Side-chain changes in a nanobody against a Vibrio acetyltransferase

The target is [ribosomal protein uS5]-alanine N-acetyltransferase from Vibrio.

Target sequence: MERLSTPQQVFEQDGDIILRTAEPTDGQLISDYFIANRAHLKQWEPRREDAFFSESGWTQRLIKLNELHRMGLGYYLIIIDSESGEMLGTVSFSNISRFPFHACNLGYSLGENAQGRGVMTRALKMAVNYMFNIQNIHRIMAGYMPRNQRSEAVLNRLGFKREGFAEDYLLIDGRWEDHNLTSLINPNWKES

Starting nanobody, numbered sequentially along the chain: EVQLVESGGGLVQPGGSLRLSCAASGFTFSNFTMGWFRQAPGQEREFVAAINRSSSYTDYSDSAEGRFTISRDNAKNTVYLQMNSLKPEDTGVYFCARFVSMSLDERGIVWGQGTQVTVSS

Predicted complex (target, then binder):
């Protein structure tokens, strides 16, 4: 009972994968994921400080992320293999704005050993459902680097539509990188 | 295939101590959060304690805090509950549980069969 500390936490399952809200107790699980996948993710992610690769650094980050979740200002989710307990990837929603925009930004990552299993498409379907039907968000925005064919394919399969192009959009691995900009619109958004 | 087998229950006088053990098999024990719940007759199961995979974090119910200690030995696939200063209110069946996470685990919990703890003078 008291273990359900925040309303509208995410816990969704599709076969062998679970998508759930990360908690401060996940510090080692998440730091181990980023340590193991450091080289695999390097070209797609910003450079990170040493604390990003430590249990204590992630525990402190998760305390702050959990507060943002309670306030409806950000959601940080992790993908778990339900049989092995292994962390497979991340899904996050940030820059959450309400009236009149009702929109947010989507970010995600997938571990090297989780490739080729449909994991990200399956996880993002659950995450989008949560944002559209539980959080009543109207627009989810996602950007990807033009050379990132895997991200492009995932977003296309989910029905994201290209809306533009942003020059030097994000500082990734020491370089300002261009991004294609896409969005997904909630067909069932409800005013109240 | 997944099995959790509790042991160490019994009859004890108020103020006494017991150590419960839970032997786990059929899964990669070190990847999961483990915990204990208890159930008194006519009551719903209630949370007692949980421990994450590395033992770096533990959580206790208000009634357990300060008296009970959860621990684990990943080499032996075993989780323990050391119960001190036992009270009649601690009487019940104690269940070992495998959690998917520390925060939302009531869905997807795997249960053991339970071990009886009776605290009576």
């Amino acid at each position: 009972m008291e273990r359900l500390s925040t309303p509208q936490q995410v816990f969704e399952q599709d076969g062998d994968i679970i998508l759930r809200t990360a908690e401060p107790t996940d510090g080692q699980l998440i730091s181990d994921y980023f340590i193991a996948n450091r080289a695999h993710l390097k070209q797609w992610e910003p450079r990170r400080e040493d604390a990003f690769f430590s249990e204590s650094g992630w525990t402190q980050r998760l305390i702050k992320l959990n507060e943002l979740h309670r306030m409806g200002l950000g959601y940080y989710l992790i993908i778990i293999d339900s049989e092995s307990g292994e962390m497979l990837g991340t899904v996050s929603f940030s820059n959450i704005s309400r009236f009149p925009f009702h929109a947010c930004n989507l970010g995600y990552s997938l571990g090297e050993n989780a490739q080729g299993r449909g994991v990200m498409t399956r996880a993002l379907k659950m995450a989008v459902n949560y944002m559209f039907n539980i959080q009543n968000i109207h627009r989810i925005m996602a950007g990807y680097m033009p050379r990132n064919q895997r991200s492009e394919a995932v977003l296309n399969r989910l029905g994201f539509k290209r809306e533009g192009f942003a020059e030097d959009y994000l500082l990734i691995d020491g370089r300002w990188e261009d991004h294609n900009l896409t969005s997904l619109i909630n067909p069932n958004w409800k005013e109240s | 295939e997944v099995q959790l087998v509790e042991s160490g229950g019994g009859l004890v006088q108020p103020g006494g101590s017991l150590r419960l053990s839970c032997a786990a098999s059929g899964f990669t024990f070190s990847n999961f959060t483990m915990g204990w719940f208890r159930q008194a007759p006519g009551q719903e199961r209630e949370f007692v304690a949980a421990i994450n995979r590395s033992s770096s974090y533990t959580d206790y119910s208000d009634s357990a805090e300060g008296r009970f200690t959860i621990s684990r030995d990943n080499a032996k696939n075993t989780v323990y509950l050391q119960m001190n200063s036992l009270k009649p209110e601690d009487t019940g069946v104690y269940f070992c549980a495998r959690f998917v996470s520390m925060s939302l685990d009531e869905r997807g919990i795997v249960w053991g069969q339970g071990t009886q703890v009776t605290v009576s003078s």

All structures and binding effects here are computed, and none has been tested by experiment.

Once M102Y is introduced into the starting design, the predicted interaction with the target weakens. Met102, in the binder's CDR3 loop, rests against target Thr25 and makes a backbone hydrogen bond to target Arg3. The tyrosine design cannot be placed reliably on the target, so its contacts offer no explanation. The starting design remains the current lead.

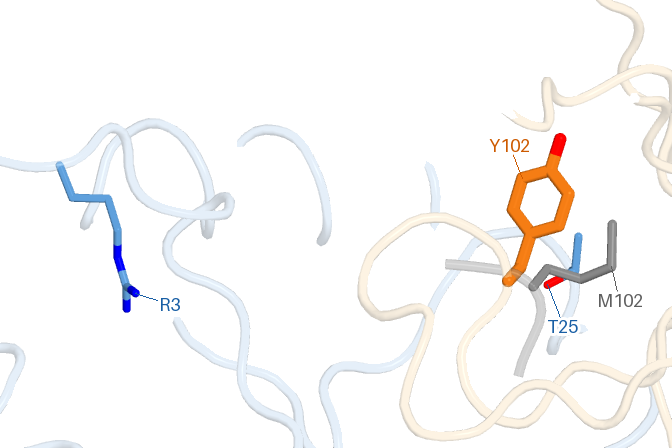
M102Y beside target Arg3 and Thr25, with the old side chain in gray, the new one in orange and target residues in blue. Dashes in these pictures mark polar contacts in a single prediction; only those that persist from model to model count as bonds in the text.

Assuming the binder acquires S101Q, the complex is expected to be less stable. Ser101 in CDR3 lies against target Arg20, and with glutamine there the binding geometry becomes uncertain. A longer side chain may be hard to accommodate here. Serine stays.

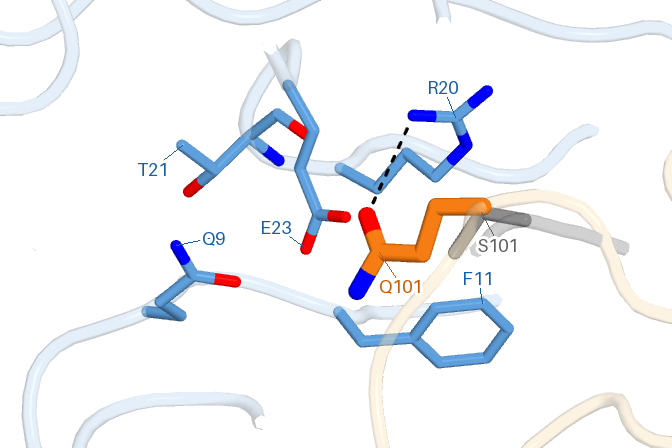
S101Q with target Gln9, Phe11, Arg20, Thr21 and Glu23.

It seems that V100L, placed in the current lead, is favorable to predicted binding. Val100 in CDR3 touches target Phe11 and Ile18, both on strands, whereas leucine touches Ile18 and the loop residue Ser82. Its longer reach may suit this partly hydrophobic surface well enough to outweigh losses elsewhere: binder Ser54 gives up its hydrogen bond to target Gln28, and binder Ser101 its contact with Arg20. V100L is carried forward.

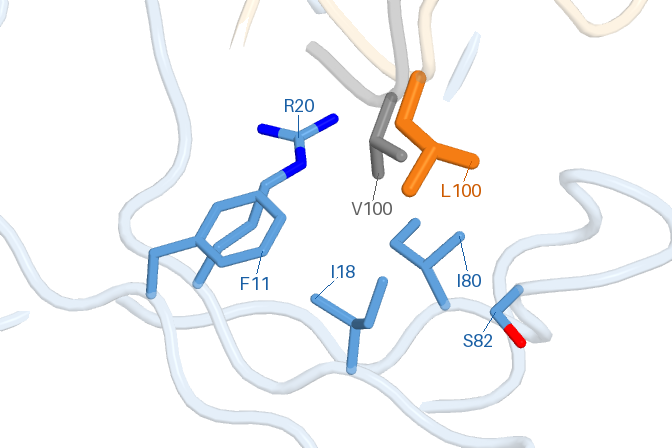
V100L with target Phe11, Ile18, Arg20, Ile80 and Ser82.

According to the prediction, the F32T/D59K/L100F design binds far worse than the current lead. Beforehand, Phe32 in CDR1 covers target Ser84 and Gly85, and Leu100 meets target Ile18 and Ser82. Asp59 in CDR2, which formed a salt bridge with target Arg3 at the start, has no stable contact in this lead. No dependable arrangement emerges for the new complex, and the loss cannot be assigned to any one change. All three are dropped.

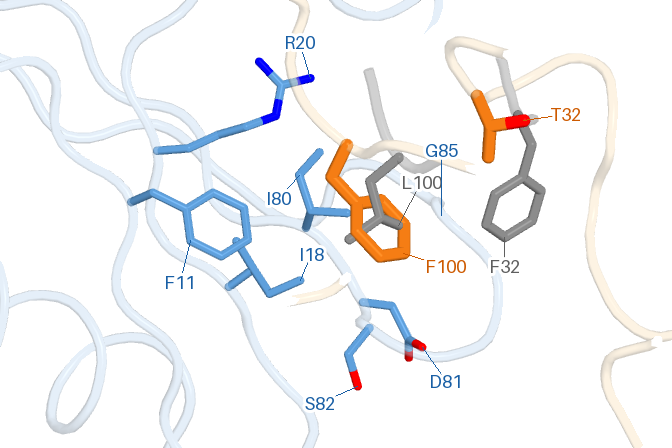
L100F and F32T with target residues including Phe11, Ile18, Ser82 and Gly85.

Here's my read on F99A: probably a gain in predicted affinity. Neither phenylalanine nor alanine at this CDR3 position keeps up a contact with the target, but the neighbors gain. Binder Leu100 now reaches target Phe11 and forms a backbone hydrogen bond to target Arg20, while binder Ser101 returns to that arginine. Removing the bulky ring plausibly lets the loop settle against the target's strands. Ala99 joins the current lead.

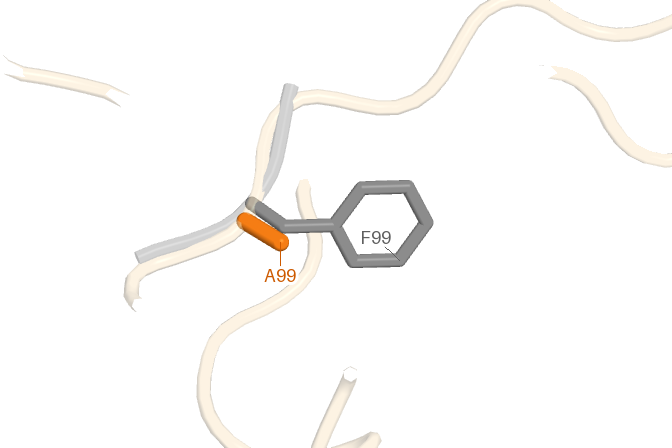
F99A, with no target residue near enough to be drawn.

Once S103Y is introduced, the modeled interaction weakens. Ser103 in CDR3 hydrogen-bonds to target Glu23 through both backbone and side chain. Tyrosine replaces these bonds with packing against target Leu4, Gln9 and Glu23. Elsewhere, binder Phe47 picks up target Arg3, and binder Arg53 loses its hydrogen bond to target Gln28. The added packing apparently does not repay the lost polar contacts, and serine is kept.

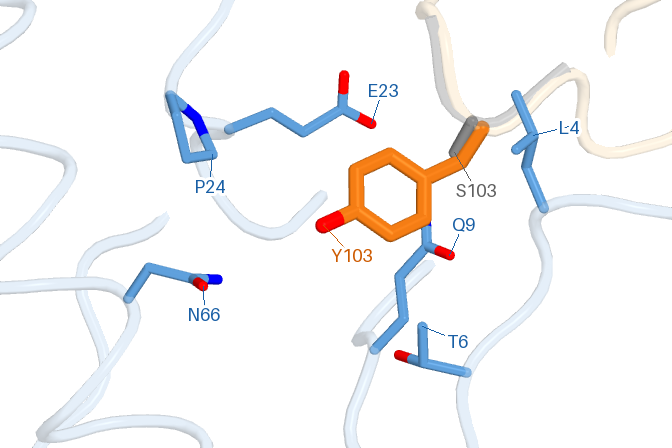
S103Y with target residues including Leu4, Gln9 and Glu23.

Assuming the binder acquires T33Y, the complex is predicted to be far more stable. Thr33 in CDR1 has no lasting contact with the target, whereas tyrosine hydrogen-bonds to Asp26 in a target loop. The likely advantage is a long, rigid side chain that delivers a hydroxyl donor to the carboxylate. The gain comes even though binder Ser103 loses a hydrogen bond to target Glu23, and Leu100 trades target Phe11 for Ser82. This design becomes the current lead.

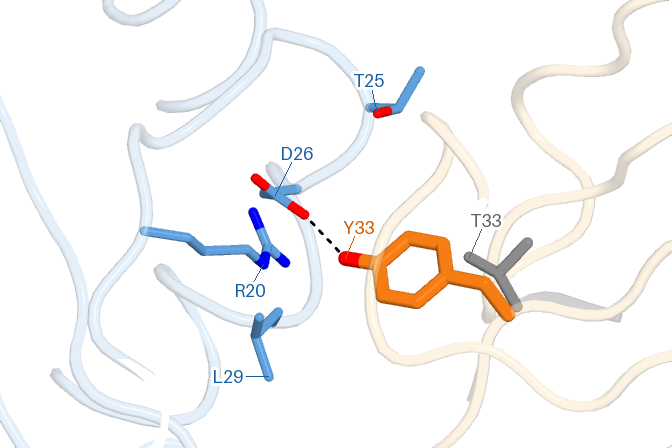
T33Y with target Arg20, Thr25, Asp26 and Leu29.

It seems that Y33V, placed in the current lead, is strongly unfavorable to modeled binding. Valine is short and has no hydroxyl, so the bond to target Asp26 disappears with nothing in its place. Target Gln28 also exchanges its hydrogen bond with binder Arg53 for a backbone hydrogen bond with binder Ser54. The result supports the idea that position 33 needs reach and a donor, and Tyr33 stays.

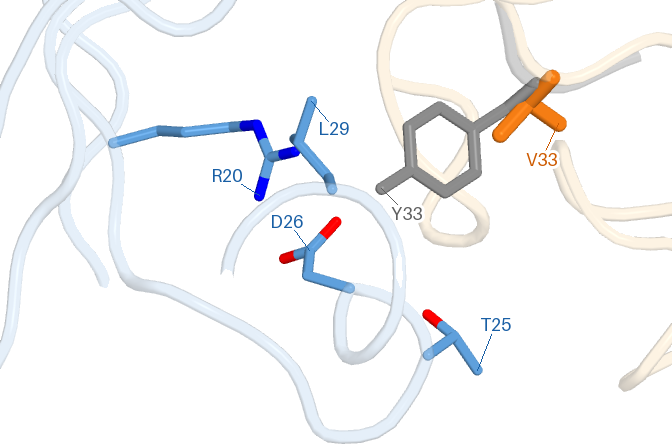
Y33V with target Arg20, Thr25, Asp26 and Leu29.

According to the prediction, the S54T design binds worse than the current lead. Ser54 in CDR2 touches target Gln28 and hydrogen-bonds to target Glu55, both in helices. Threonine keeps only the Gln28 contact. Binder Asn52 also loses its hydrogen bond to the backbone of target Thr25, and binder Tyr57 leaves target Thr59, although Ser103 regains its bond to target Glu23. Since threonine still has a hydroxyl, the extra methyl group probably disturbs how CDR2 sits. The change is not kept.

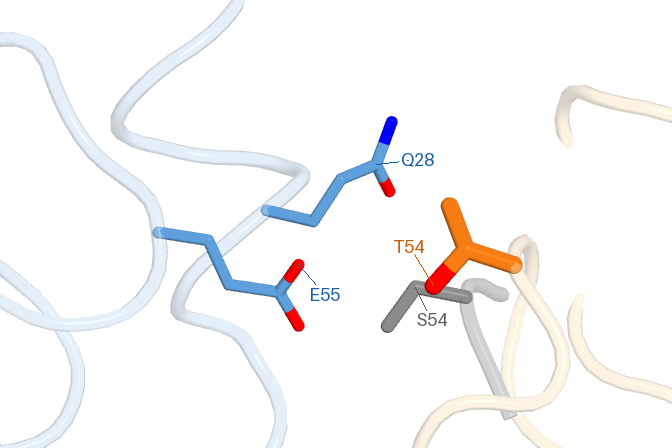
S54T with target Gln28 and Glu55.

My read on Y33N is that it probably brings a large loss in computed affinity. Asparagine makes no persistent contact where tyrosine bonded to target Asp26, and a new backbone hydrogen bond between binder Met102 and target Glu23 does not compensate. Asparagine can donate hydrogen bonds, so polarity without sufficient length appears to be inadequate. The current lead keeps tyrosine.

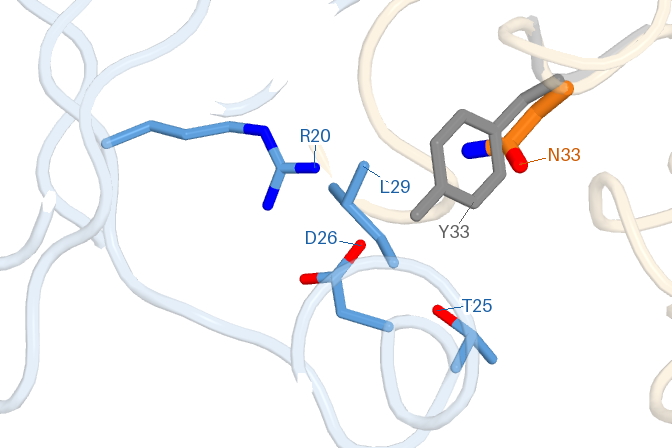
Y33N with target Arg20, Thr25, Asp26 and Leu29.

Once Y57S is introduced, the predicted interaction persists essentially unaltered. Tyr57 in CDR2 lies across target Pro24, Thr25 and Thr59, while serine only grazes Thr25. The contacts do not explain why losing the ring costs so little, a reminder that visible packing need not contribute much. The current lead is unchanged.

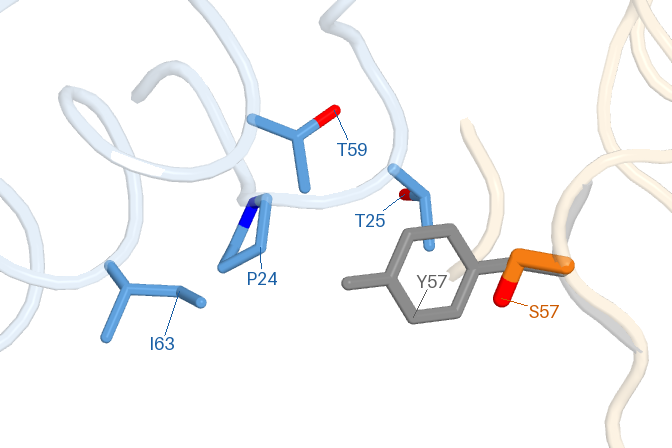
Y57S with target Pro24, Thr25, Thr59 and Ile63.

Assuming the binder acquires N31R, the complex is expected to be about as stable as before. Asn31 in CDR1 hydrogen-bonds to the backbone of target Ser84 and touches Gly85 beside it. Arginine retains only the Gly85 contact, which suggests that the hydrogen bond is worth little, perhaps because water can satisfy that backbone equally well. Asn31 is retained.

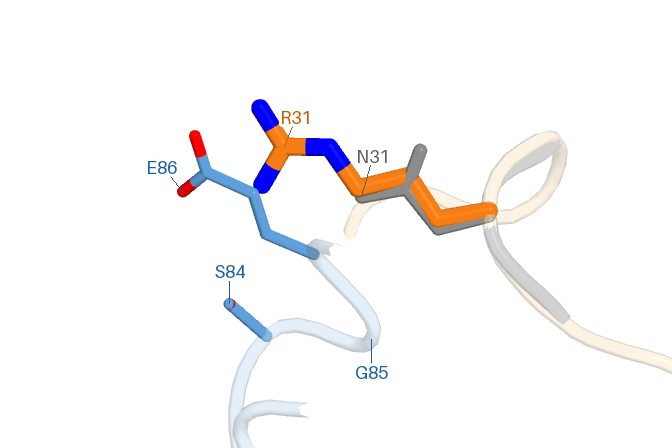
N31R with target Ser84, Gly85 and Glu86.

It seems that N31L/Y33D/S54K is highly unfavorable to predicted binding. In the current lead, the replaced residues hydrogen-bond to the target's Ser84 backbone, Asp26 and Glu55, respectively. The new design has no trustworthy position on the target. Aspartate at binder position 33 would lack tyrosine's reach and could repel Asp26, but its share cannot be separated from those of the other changes. None is adopted.

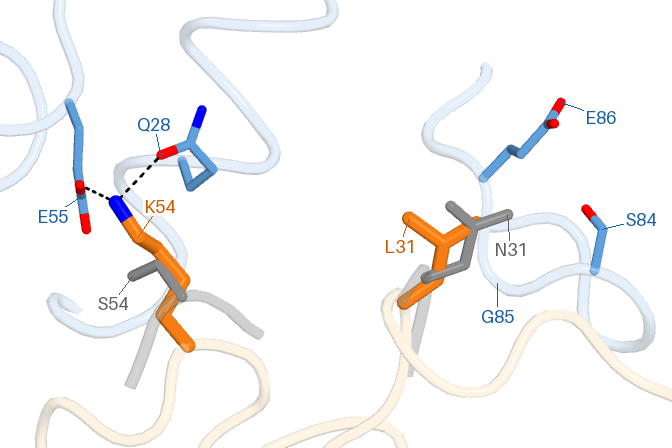
N31L and S54K with target Gln28, Glu55, Ser84, Gly85 and Glu86.

According to the prediction, the Y57F/D105V/E106L design binds better than the current lead. Phe57 covers target Pro24, Thr25 and Thr59 just as tyrosine did. In CDR3, Val105 takes over aspartate's contact with target Phe11, and position 106 has no settled contact as either glutamate or leucine. Binder Ser103 recovers its hydrogen bond to target Glu23. Valine may be a better neighbor for an aromatic ring, and shedding negative charge may help against this acidic site, but no design isolates these changes. All three are carried forward.

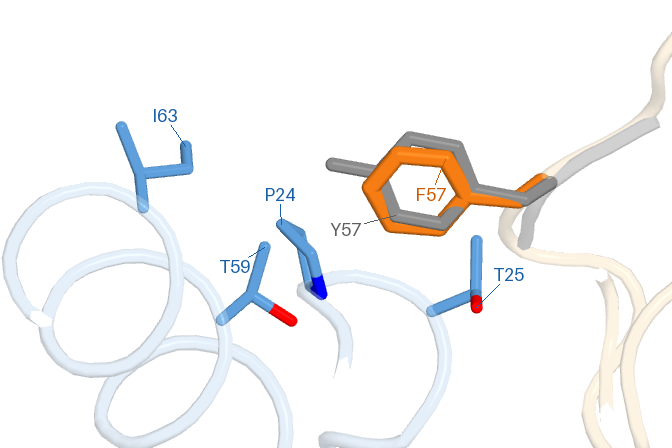
Y57F with target Pro24, Thr25, Thr59 and Ile63.

Here's my read on Y33I: probably a loss in modeled affinity. Isoleucine cannot make tyrosine's hydrogen bond to target Asp26 and finds no other steady partner. Binder Met102 gains a backbone hydrogen bond to target Glu23, while Arg53 loses its bond to target Gln28. Hydrophobic bulk appears to be no substitute for a well-placed hydroxyl, and Tyr33 remains.

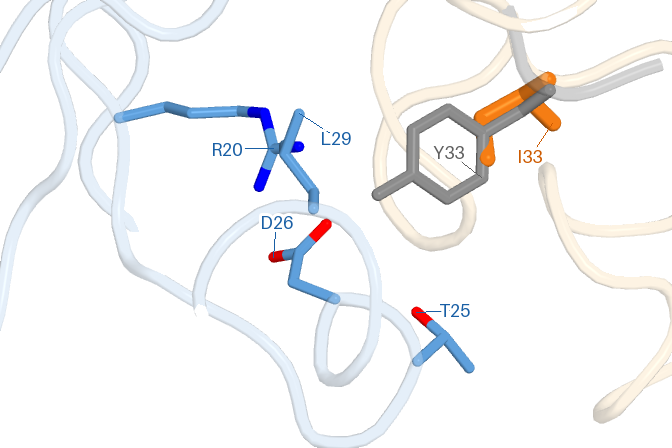
Y33I with target Arg20, Thr25, Asp26 and Leu29.

Once M102F is introduced, the computed interaction stays about the same. Phenylalanine rests on target Thr25 as methionine does, and adds a backbone hydrogen bond to target Arg3 without evident benefit. A ring therefore seems tolerable here. The earlier loss with tyrosine could reflect its hydroxyl or the different design in which it was tried. Met102 is kept.

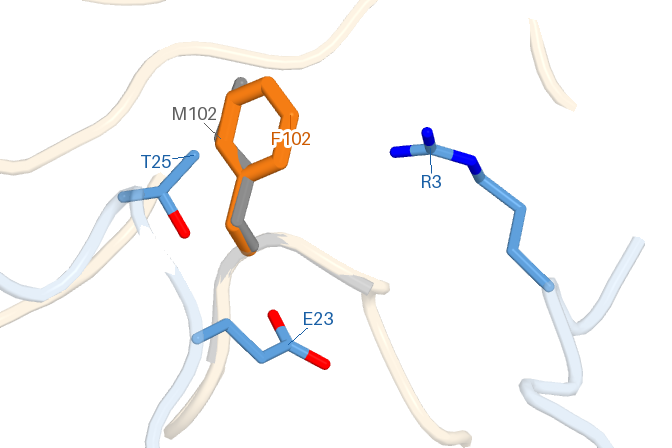
M102F with target Arg3, Glu23 and Thr25.

The best design overall carries T33Y/Y57F/F99A/V100L/D105V/E106L. It is predicted to bind far better than the start, and its interface is modeled with confidence.

Final sequence: EVQLVESGGGLVQPGGSLRLSCAASGFTFSNFYMGWFRQAPGQEREFVAAINRSSSFTDYSDSAEGRFTISRDNAKNTVYLQMNSLKPEDTGVYFCARALSMSLVLRGIVWGQGTQVTVSS

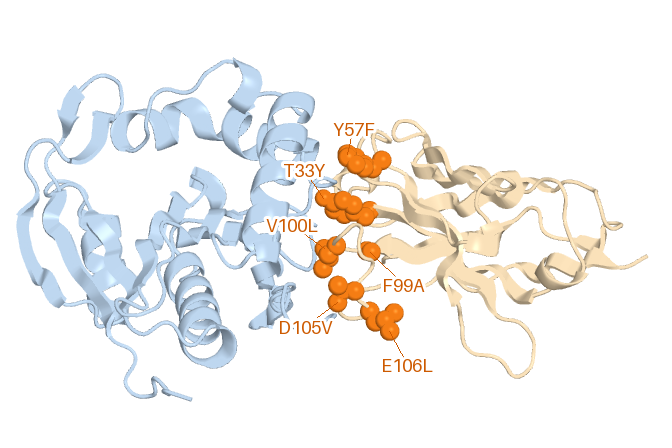
The whole final complex, with the target in pale blue, the binder in pale orange and side chains that differ from the start as orange spheres.

For this target, the predictions most clearly favor tyrosine at binder position 33, reaching target Asp26. In CDR2 they favor a small Ser54 that bonds to target Glu55. Around it, binder Asn52 bonds to the target's Thr25 backbone, Arg53 to its Gln28 and Asp32, and Ser56 to its Glu55, although these three binder residues were never varied. Binder positions 31 and 57 appear more forgiving.

In CDR3, the predictions favor a small residue at 99, leucine at 100 against target Ile18, and serines at 101 and 103 beside target Arg20 and Glu23. Either methionine or phenylalanine serves at 102. Binder Val105 and the unvaried Arg107 meet target Phe11, with the nonpolar residues at 105 and 106 supported only as a set with Phe57. The changes to avoid, as modeled, are shorter side chains at 33, threonine at 54, glutamine at 101, and tyrosine at 102 or 103.